Mutations in an antibody Fv directed at a cupredoxin family copper-binding protein from Alphaproteobacteria

Target sequence: MAGADATAKIDNFTFEPATLTVKTGTTVTWINEDDIPHTVVATNKAFRSKALDTDDKFSFTFTTPGSYEYFCSLHPHMKATVVVQ

Starting Fv, with each chain numbered sequentially: VH: EVQLQESGPSLVKPSQTLSLTCSVTGDSITLNAYSWIRKFPGNKLEYMGYIVGDKPAKYHPSLKSRISITRDTSKNQHYLQLSSVTTEDTATYYCANLTLDYWGEGTLVTVSA VL: DIVLTQSPATLSVTPGDSVSLSCRASQSVSNFLHWYQQKSHESPRLLIKYASESVSGIPSRFSGSGSGTDFTLSINSVETEDFGMYFCQQALTKFTTFGGGTKLEIK

The predicted pose of the binder on its target:
């Protein structure tokens, strides 16, 4: 999936961007830039990362259009959405 | 439900290594993060360090030269070792998840000649 | 490390009294401040998370307030089961720290 890759980051207890819009087939990579471990977990269970310490990464390829709310299971107030078109 | 249980010797002599086990049920230790905490006589709590998944553990700087946290994924356990103990290491030792929602029962370790 | 200072060190009350316990941080921790209860021979029990959020299974007489550096745990109408130690914890930094505790004891 050339060029279709997107990056999200985790920093200061926040997922950035809060809403990320991508095309079907995009691979999104999350990078934890925070000094605290975090996770990336879909509320609909479509994906679940391991605990990610500083500079750890998690990737998921979105093959089905839809809206994917996700959160950090260690800090459940941390929420964001990937919109797949 | 996640459960944590500490085990190990309750009495350790000065200069020896304190060794404790945390057994985890209801969660995979490779997917999450776990902490060790101790409570001294007088009710002072000290965070000792944590281990994340399959990554090397992280240690509070005050203990860095003496502490080791390791794991055995086949047993779903993680371990605390504290070397060169003195009577000042007498404390109740707890394992917990990283965010301290779930604590083990704690185990008192006395360091005495 | 962020230092958390709890006051008073000991609070002697009669069941039915309402009390407030203080936790002051040496620098701002925003709302990353949690409260724990620890009774004799038990492990710590989470009471309040993120300064003021309730925790499932915790009686509603426990509440928290504050932000930044000054935080309060309130217990409305103390019950006999509430006697024990209370700790605050900041969860903003990599190696979390705890206050020195407040002992709630029967007068």
């Amino acid at each position: 999936m050339a060029g279709a890759d997107a990056t999200a980051k985790i920093d200061n207890f926040t997922f950035e961007p809060a809403t990320l819009t991508v095309k079907t087939g995009t691979t999104v990579t999350w990078i934890n830039e925070d000094d605290i471990p975090h996770t990336v977990v879909a509320t609909n269970k479509a994906f679940r990362s391991k605990a990610l310490d500083t500079d750890d990464k998690f990737s998921f390829t979105f093959t089905t259009p839809g809206s994917y709310e996700y959160f950090c299971s260690l800090h459940p107030h941390m929420k964001a959405t990937v919109v797949v078109q | 439900e996640v459960q944590l249980q500490e085990s190990g010797p309750s009495l350790v002599k000065p200069s020896q290594t304190l060794s404790l086990t945390c057994s985890v049920t209801g969660d995979s230790i490779t997917l999450n993060a776990y902490s060790w905490i101790r409570k001294f006589p007088g009710n002072k709590l000290e965070y000792m360090g944590y281990i994340v998944g399959d990554k090397p553990a992280k240690y509070h700087p005050s203990l860095k030269s003496r502490i080791s946290i390791t794991r055995d994924t086949s047993k779903n356990q993680h371990y605390l070792q504290l070397s060169s103990v003195t009577t000042e290491d007498t404390a109740t030792y707890y394992c917990a998840n990283l965010t301290l929602d779930y604590w083990g029962e704690g185990t008192l370790v006395t360091v005495s000649a | 490390d962020i230092v958390l200072t709890q006051s008073p060190a000991t609070l002697s009350v009669t069941p039915g009294d309402s009390v407030s316990l203080s936790c002051r941080a040496s620098q701002s921790v925003s709302n990353f401040l949690h409260w724990y209860q620890q009774k004799s021979h038990e492990s710590p029990r989470l009471l309040i998370k993120y300064a003021s959020e309730s925790v499932s299974g915790i009686p509603s007489r426990f509440s928290g307030s504050g932000s930044g550096t000054d935080f309060t745990l309130s217990i409305n109408s103390v019950e006999t089961e509430d006697f024990g130690m209370y700790f605050c914890q900041q969860a903003l930094t990599k190696f979390t720290t705890f206050g020195g505790g407040t002992k709630l004891e029967i007068k």

All structures and binding outcomes described here were computed rather than measured.

Variant 1. The mutations were K to R at heavy position 55, which formed a salt bridge with target D56, and K to Q at light position 94, which lay against target D35. The predicted effect on binding was favorable, and this variant became the incumbent. Heavy R55 kept the bridge and added packing against D56, while light Q94 only grazed target D35 and I36. The broad guanidinium group may suit this acidic site, although neither mutation was tested alone.

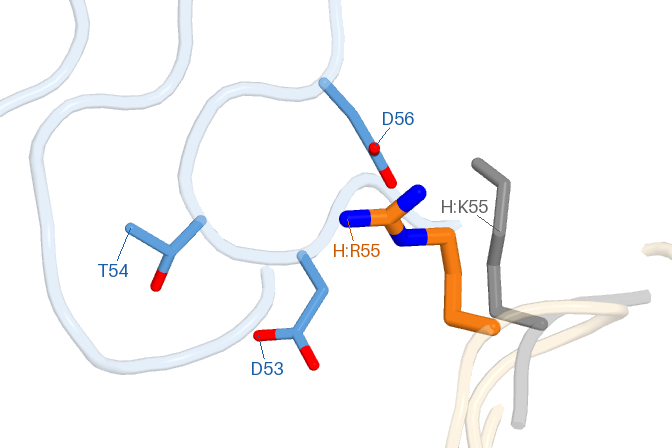
Heavy K to R at position 55 beside target D53, T54 and D56, with the old side chain gray, the new one orange and target residues blue. Only one of the repeated predictions is pictured each time, with dashes for its possible hydrogen bonds; the text goes by what most predictions agree on, which may be fewer bonds.

Variant 2. K to I at heavy position 58, the salt-bridge partner of target D53, accompanied E to K at light position 53, which touched and hydrogen-bonded to target H77. Against the incumbent, the variant lost heavily on predicted affinity. It could not be placed reliably, perhaps because isoleucine cannot pair with a carboxylate and lysine cannot accept a hydrogen bond from histidine.

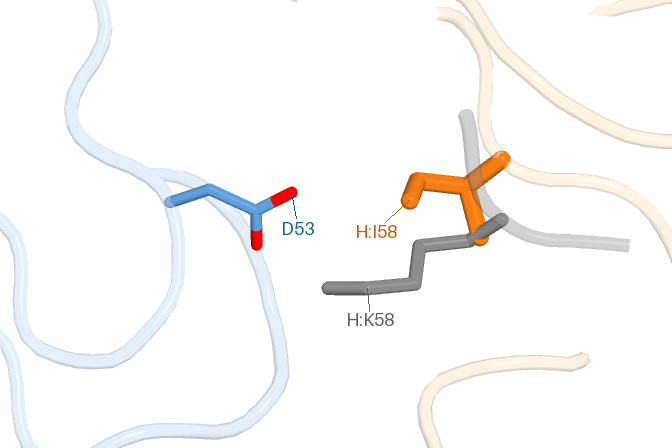
Heavy K to I at position 58, with target D53.

Variant 3. The heavy chain received G to A at position 53, L to F at 98 and T to V at 99. The glycine had no stable contact, while the CDR-H3 leucine and threonine met target P37 and L74, respectively. Predicted binding improved, and all three were carried forward. Heavy A53 reached target K50, F98 covered target I36 as well as P37, and V99 stayed on target L74. Better nonpolar coverage probably outweighed the loss of a hydrogen bond between heavy Y50 and target D53.

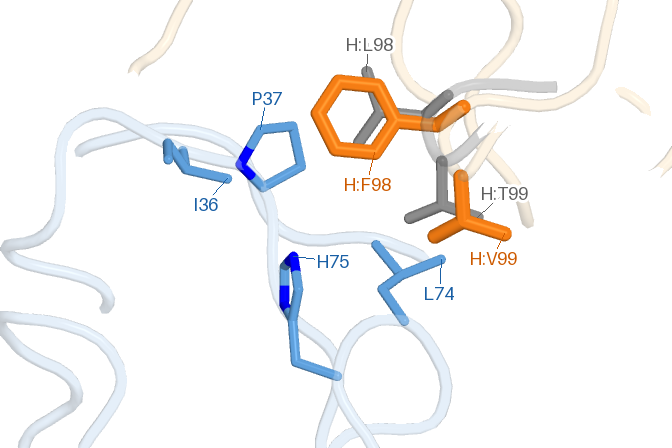
Heavy L to F at position 98 and T to V at 99, with target I36, P37, L74 and H75.

Variant 4. V to A at heavy position 99, against target L74, was combined with E to Q at light position 53, hydrogen-bonded to target H77. Predicted recognition of the target was much poorer. The alanine scarcely reached L74 and the glutamine held no lasting contact, so lost packing, lost hydrogen bonding or both could have been responsible.

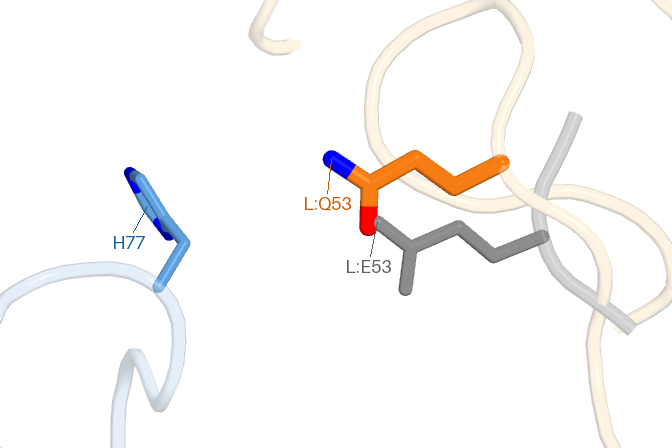
Light E to Q at position 53, with target H77.

Variant 5. F to N at heavy position 98, which covered target I36 and P37, was paired with E to Q at light position 53, the partner of target H77. This was predicted to hurt binding badly. Here light Q53 kept its hydrogen bond and heavy Y50 regained its bond to target D53, but heavy N98 only brushed P37. A small amide probably covered the nonpolar patch poorly, although the missing light-chain charge may also have mattered.

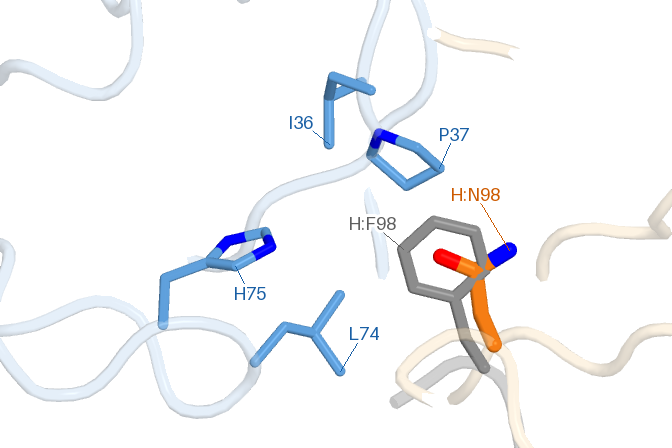
Heavy F to N at position 98, with target I36, P37, L74 and H75.

Variant 6. The mutations were A to I at heavy position 53, R to T at heavy 55 and E to N at light 53, where the old residues met target K50, D56 and H77, respectively. Predicted binding was far worse than the incumbent's. No dependable binding mode emerged; the shorter threonine and asparagine may have fallen short of their partners while the isoleucine crowded CDR-H2.

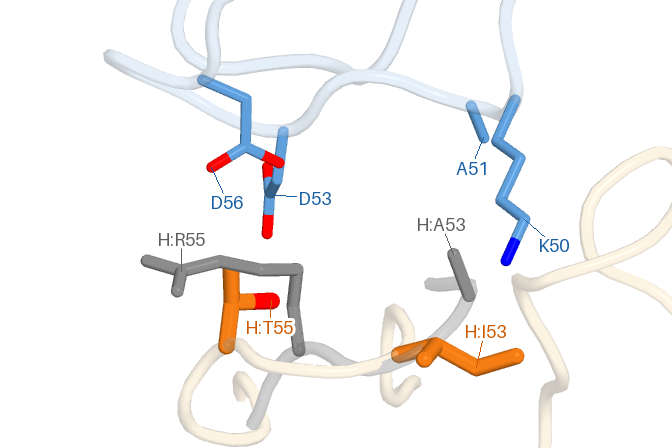
Heavy R to T at position 55 and A to I at 53, with target K50, A51, D53 and D56.

Variant 7. The heavy chain received A to S at position 33, which skimmed target A51, and K to R at 58, bridged to target D53. The computed effect was strongly unfavorable. Heavy R58 kept the bridge, S33 now grazed target L74 and F98 gained contact with it, but heavy L31 lost both its packing against target K50 and its backbone hydrogen bond to target A51. These seemingly conservative mutations may have shifted CDR-H1 off its anchor.

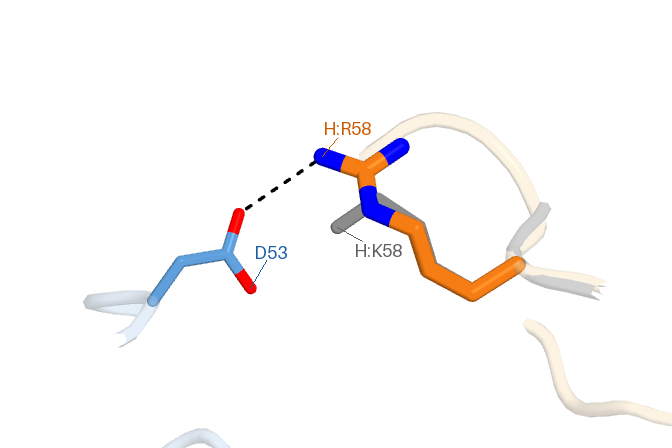
Heavy K to R at position 58 near target D53, with the old binder laid onto the new pose.

Variant 8. Y to D at heavy position 50, resting on target P37, came with L to H at light position 92, which lightly touched target F13 and I36. The variant lost to the incumbent by a wide margin in predicted affinity. The histidine made similarly faint contacts, and the aspartate made no stable ones. A carboxylate so near target D53 may have been repelled.

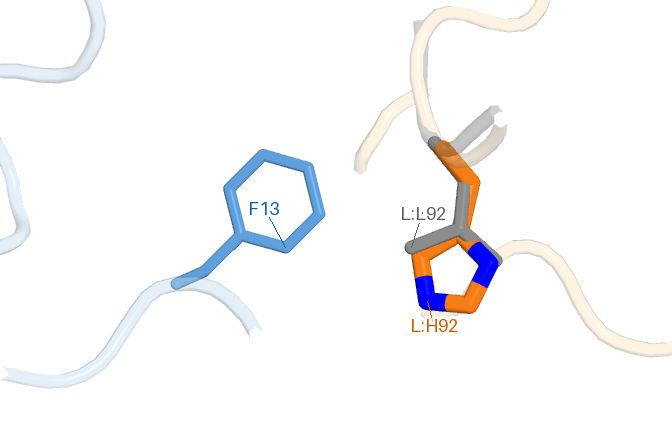
Light L to H at position 92, with target F13.

Variant 9. The heavy chain received L to R at position 31, which contacted target K50 and A51, and K to Y at 58, the partner of target D53. Predicted binding was sharply reduced, and the docking was uncertain. Plausibly, the arginine brought positive charge too near K50 while the tyrosine removed it from beside D53.

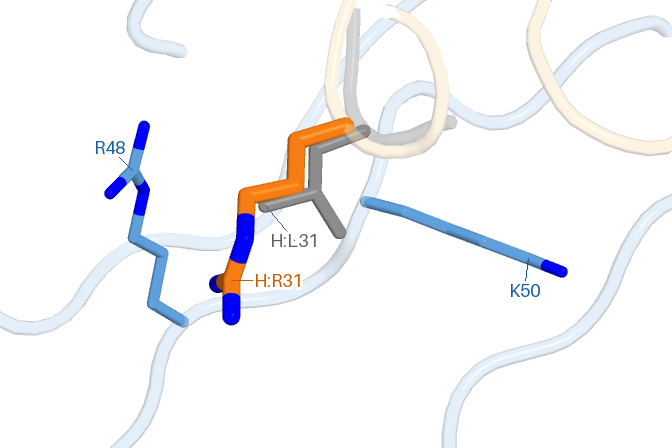
Heavy L to R at position 31 near target R48 and K50, with the variant laid onto the earlier design's pose.

Variant 10. V to I at heavy position 52, against target P37, A51 and D53, joined R to K at heavy 55, bridged to target D56, and Q to K at light 94, which grazed target D35 and I36. Modelled recognition was much poorer. Heavy I52 additionally reached target L52, heavy K55 kept the bridge without the packing, light K94 met I36, and heavy Y50 regained its bond to D53. These contacts did not explain so large a decline, though undoing variant 1 may have contributed.

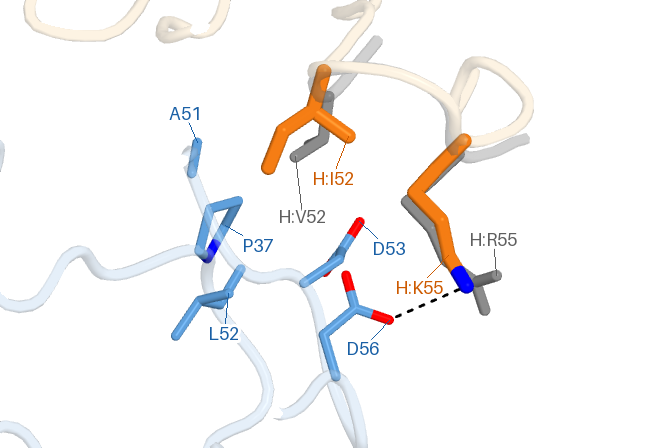
Heavy V to I at position 52 and R to K at 55, with target P37, A51, L52, D53 and D56.

Variant 11. R to E at heavy position 55, bridged to target D56, accompanied Y to K at light 50 and E to W at light 53, both of which contacted target H77. The combination was expected to hurt binding severely, and it gave no trustworthy complex. Like charges would have faced each other at D56, and H77 would have lost both its usual partners.

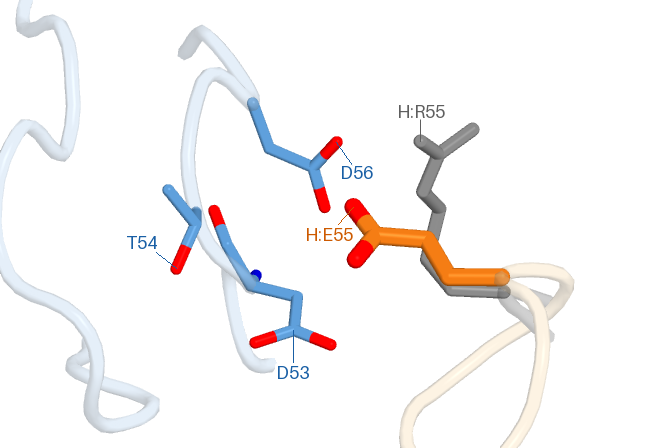
Heavy R to E at position 55 near target D53, T54 and D56, with the variant laid onto the earlier design's pose.

Variant 12. The mutations were Y to F at heavy position 50, R to S at heavy 55 and Y to M at light 50, where the old residues met target P37, D56 and H77, respectively. Computed binding fell far below the incumbent's. Each site kept its partner, but heavy S55 offered a hydrogen bond in place of the salt bridge, and heavy L31 and A53 lost contact with target K50. The weaker charge pairing and looser packing were plausible causes.

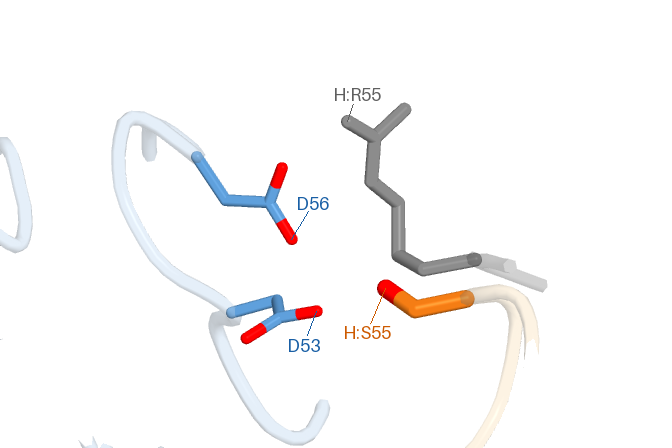
Heavy R to S at position 55, with target D53 and D56.

Variant 13. The heavy chain received T to A at position 30, which brushed target K50, and Y to Q at 50, which rested on target P37. The predicted effect was favorable, and this variant became the incumbent. Both new residues touched those partners only faintly, and heavy A53 lost contact with K50. However, heavy K58 gained a hydrogen bond to target T54, and light Q94 settled against target D35. A slimmer, still neutral residue at heavy 50 may have let its neighbors seat better.

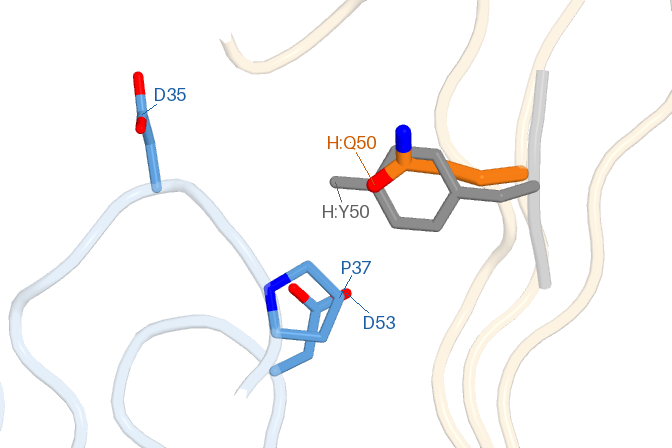
Heavy Y to Q at position 50, with target D35, P37 and D53.

Variant 14. V to L at heavy position 52, against target P37, A51 and D53, joined V to T at heavy 99, against target L74, and L to A at light 92, by then against target F13. The variant lost decisively on predicted affinity, and its placement was unresolved. Leucine may have fitted the valine site poorly while the other mutations weakened nonpolar contacts.

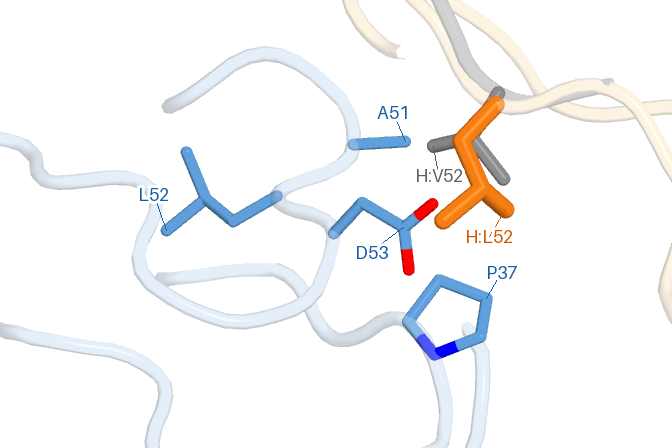
Heavy V to L at position 52 near target P37, A51, L52 and D53, with the variant laid onto the earlier design's pose.

Variant 15. V to I at heavy position 52, against target P37, A51 and D53, was paired with E to T at light 53, hydrogen-bonded to target H77. Predicted binding was reduced, though less severely than in the other losses. The isoleucine kept the valine's contacts, but the threonine was apparently too short to hold H77. The contacts of heavy K58 with target T54 and light Q94 with target D35 also disappeared.

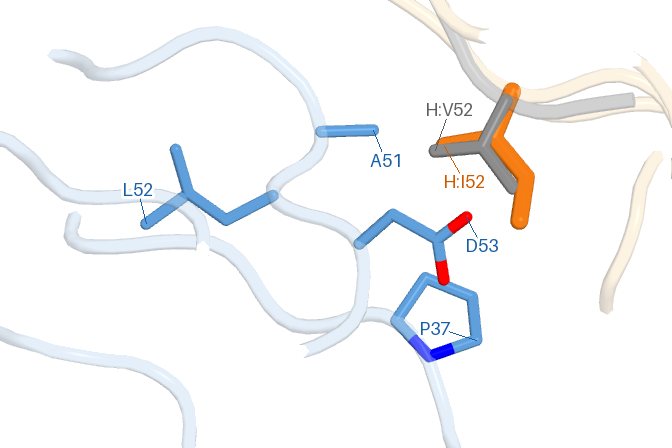
Heavy V to I at position 52, with target P37, A51, L52 and D53.

Variant 16. N to R at heavy position 32 and T to G at light 93 replaced residues that only skimmed target A51 and I36, respectively. Predicted recognition was far poorer, with no reliable docking. The faint original contacts did not explain this; charge repulsion near target R48 or a more flexible CDR-L3 might have contributed.

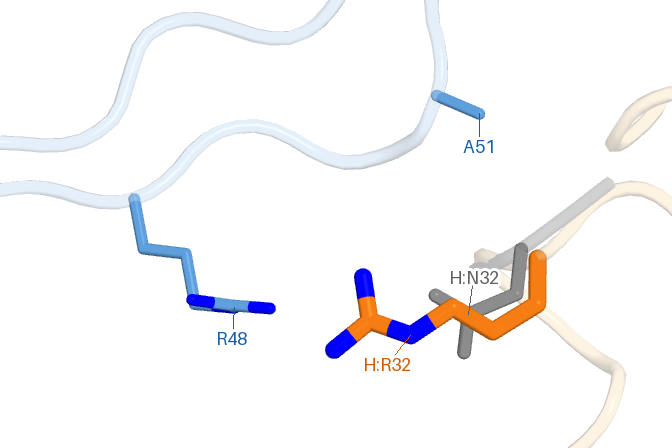
Heavy N to R at position 32 near target R48 and A51, with the variant laid onto the earlier design's pose.

Variant 17. The heavy chain received V to F at position 52, against target P37, A51 and D53, and F to A at 98, over target I36 and P37. This was predicted to hurt binding greatly, and the model settled on no convincing arrangement. The pair probably crowded one side of P37 and left a gap on the other.

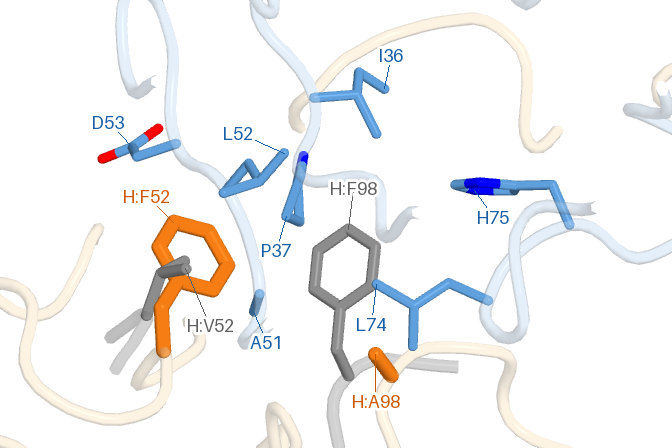
Heavy V to F at position 52 and F to A at 98, with target I36, P37, A51, L52, D53, L74 and H75.

Variant 18. The heavy mutations were L to R at position 31, which met target K50 and A51; V to A at 52, which met target P37, A51 and D53; and R to L at 55, which met target D53 and D56. Expected binding was far worse than the incumbent's, and the complex was poorly defined. Repulsion at K50, reduced packing and loss of the D56 salt bridge could each have contributed.

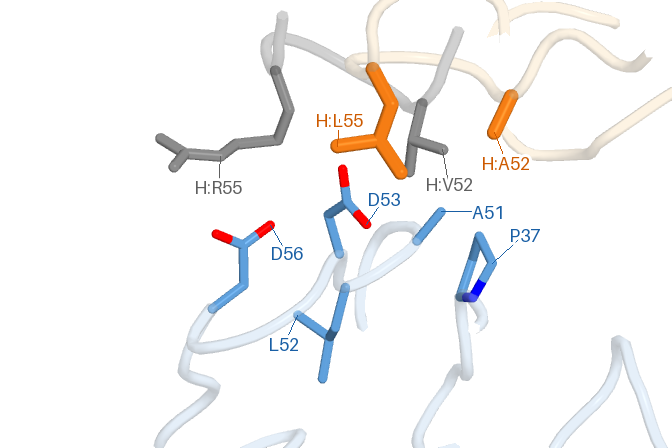
Heavy R to L at position 55 and V to A at 52, with target P37, A51, L52, D53 and D56.

The best design was variant 13, which also carried the mutations of variants 1 and 3. Its interface was modelled with confidence, and it was predicted to bind far better than the starting Fv.

Final sequence: VH: EVQLQESGPSLVKPSQTLSLTCSVTGDSIALNAYSWIRKFPGNKLEYMGQIVADRPAKYHPSLKSRISITRDTSKNQHYLQLSSVTTEDTATYYCANFVLDYWGEGTLVTVSA VL: DIVLTQSPATLSVTPGDSVSLSCRASQSVSNFLHWYQQKSHESPRLLIKYASESVSGIPSRFSGSGSGTDFTLSINSVETEDFGMYFCQQALTQFTTFGGGTKLEIK

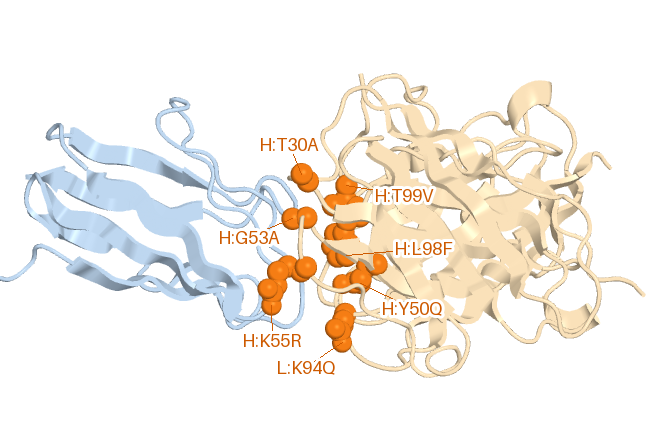
The final complex, with the target pale blue, the binder pale orange and side chains that differ from the start shown as orange spheres.

Because mutations were always combined, the preferences at single positions remained inferences. The predictions favored complementary charges in CDR-H2: heavy R55 against target D56, heavy K58 against target D53 and T54, and heavy D54, which formed a salt bridge with target K50 in the final model. They also favored closely fitted nonpolar residues, with heavy F98 over target I36 and P37, heavy V99 on target L74, and heavy V52 among target P37, A51 and D53. Heavy L31 lay against target K50 and bonded to the backbone of target A51. On the light chain, F32 and L92 met target F13, Q94 met target D35, and the aromatic Y50 and acidic E53 held target H77. Heavy position 50 accommodated a neutral glutamine and did not need its ring.

The predictions disfavored variants that removed or reversed the charges at heavy 55, heavy 58 or light 53, shrank heavy 98 or 99, or replaced the valine at heavy 52. They also argued against arginine at heavy 31, 32 or 58 and aspartate at heavy 50.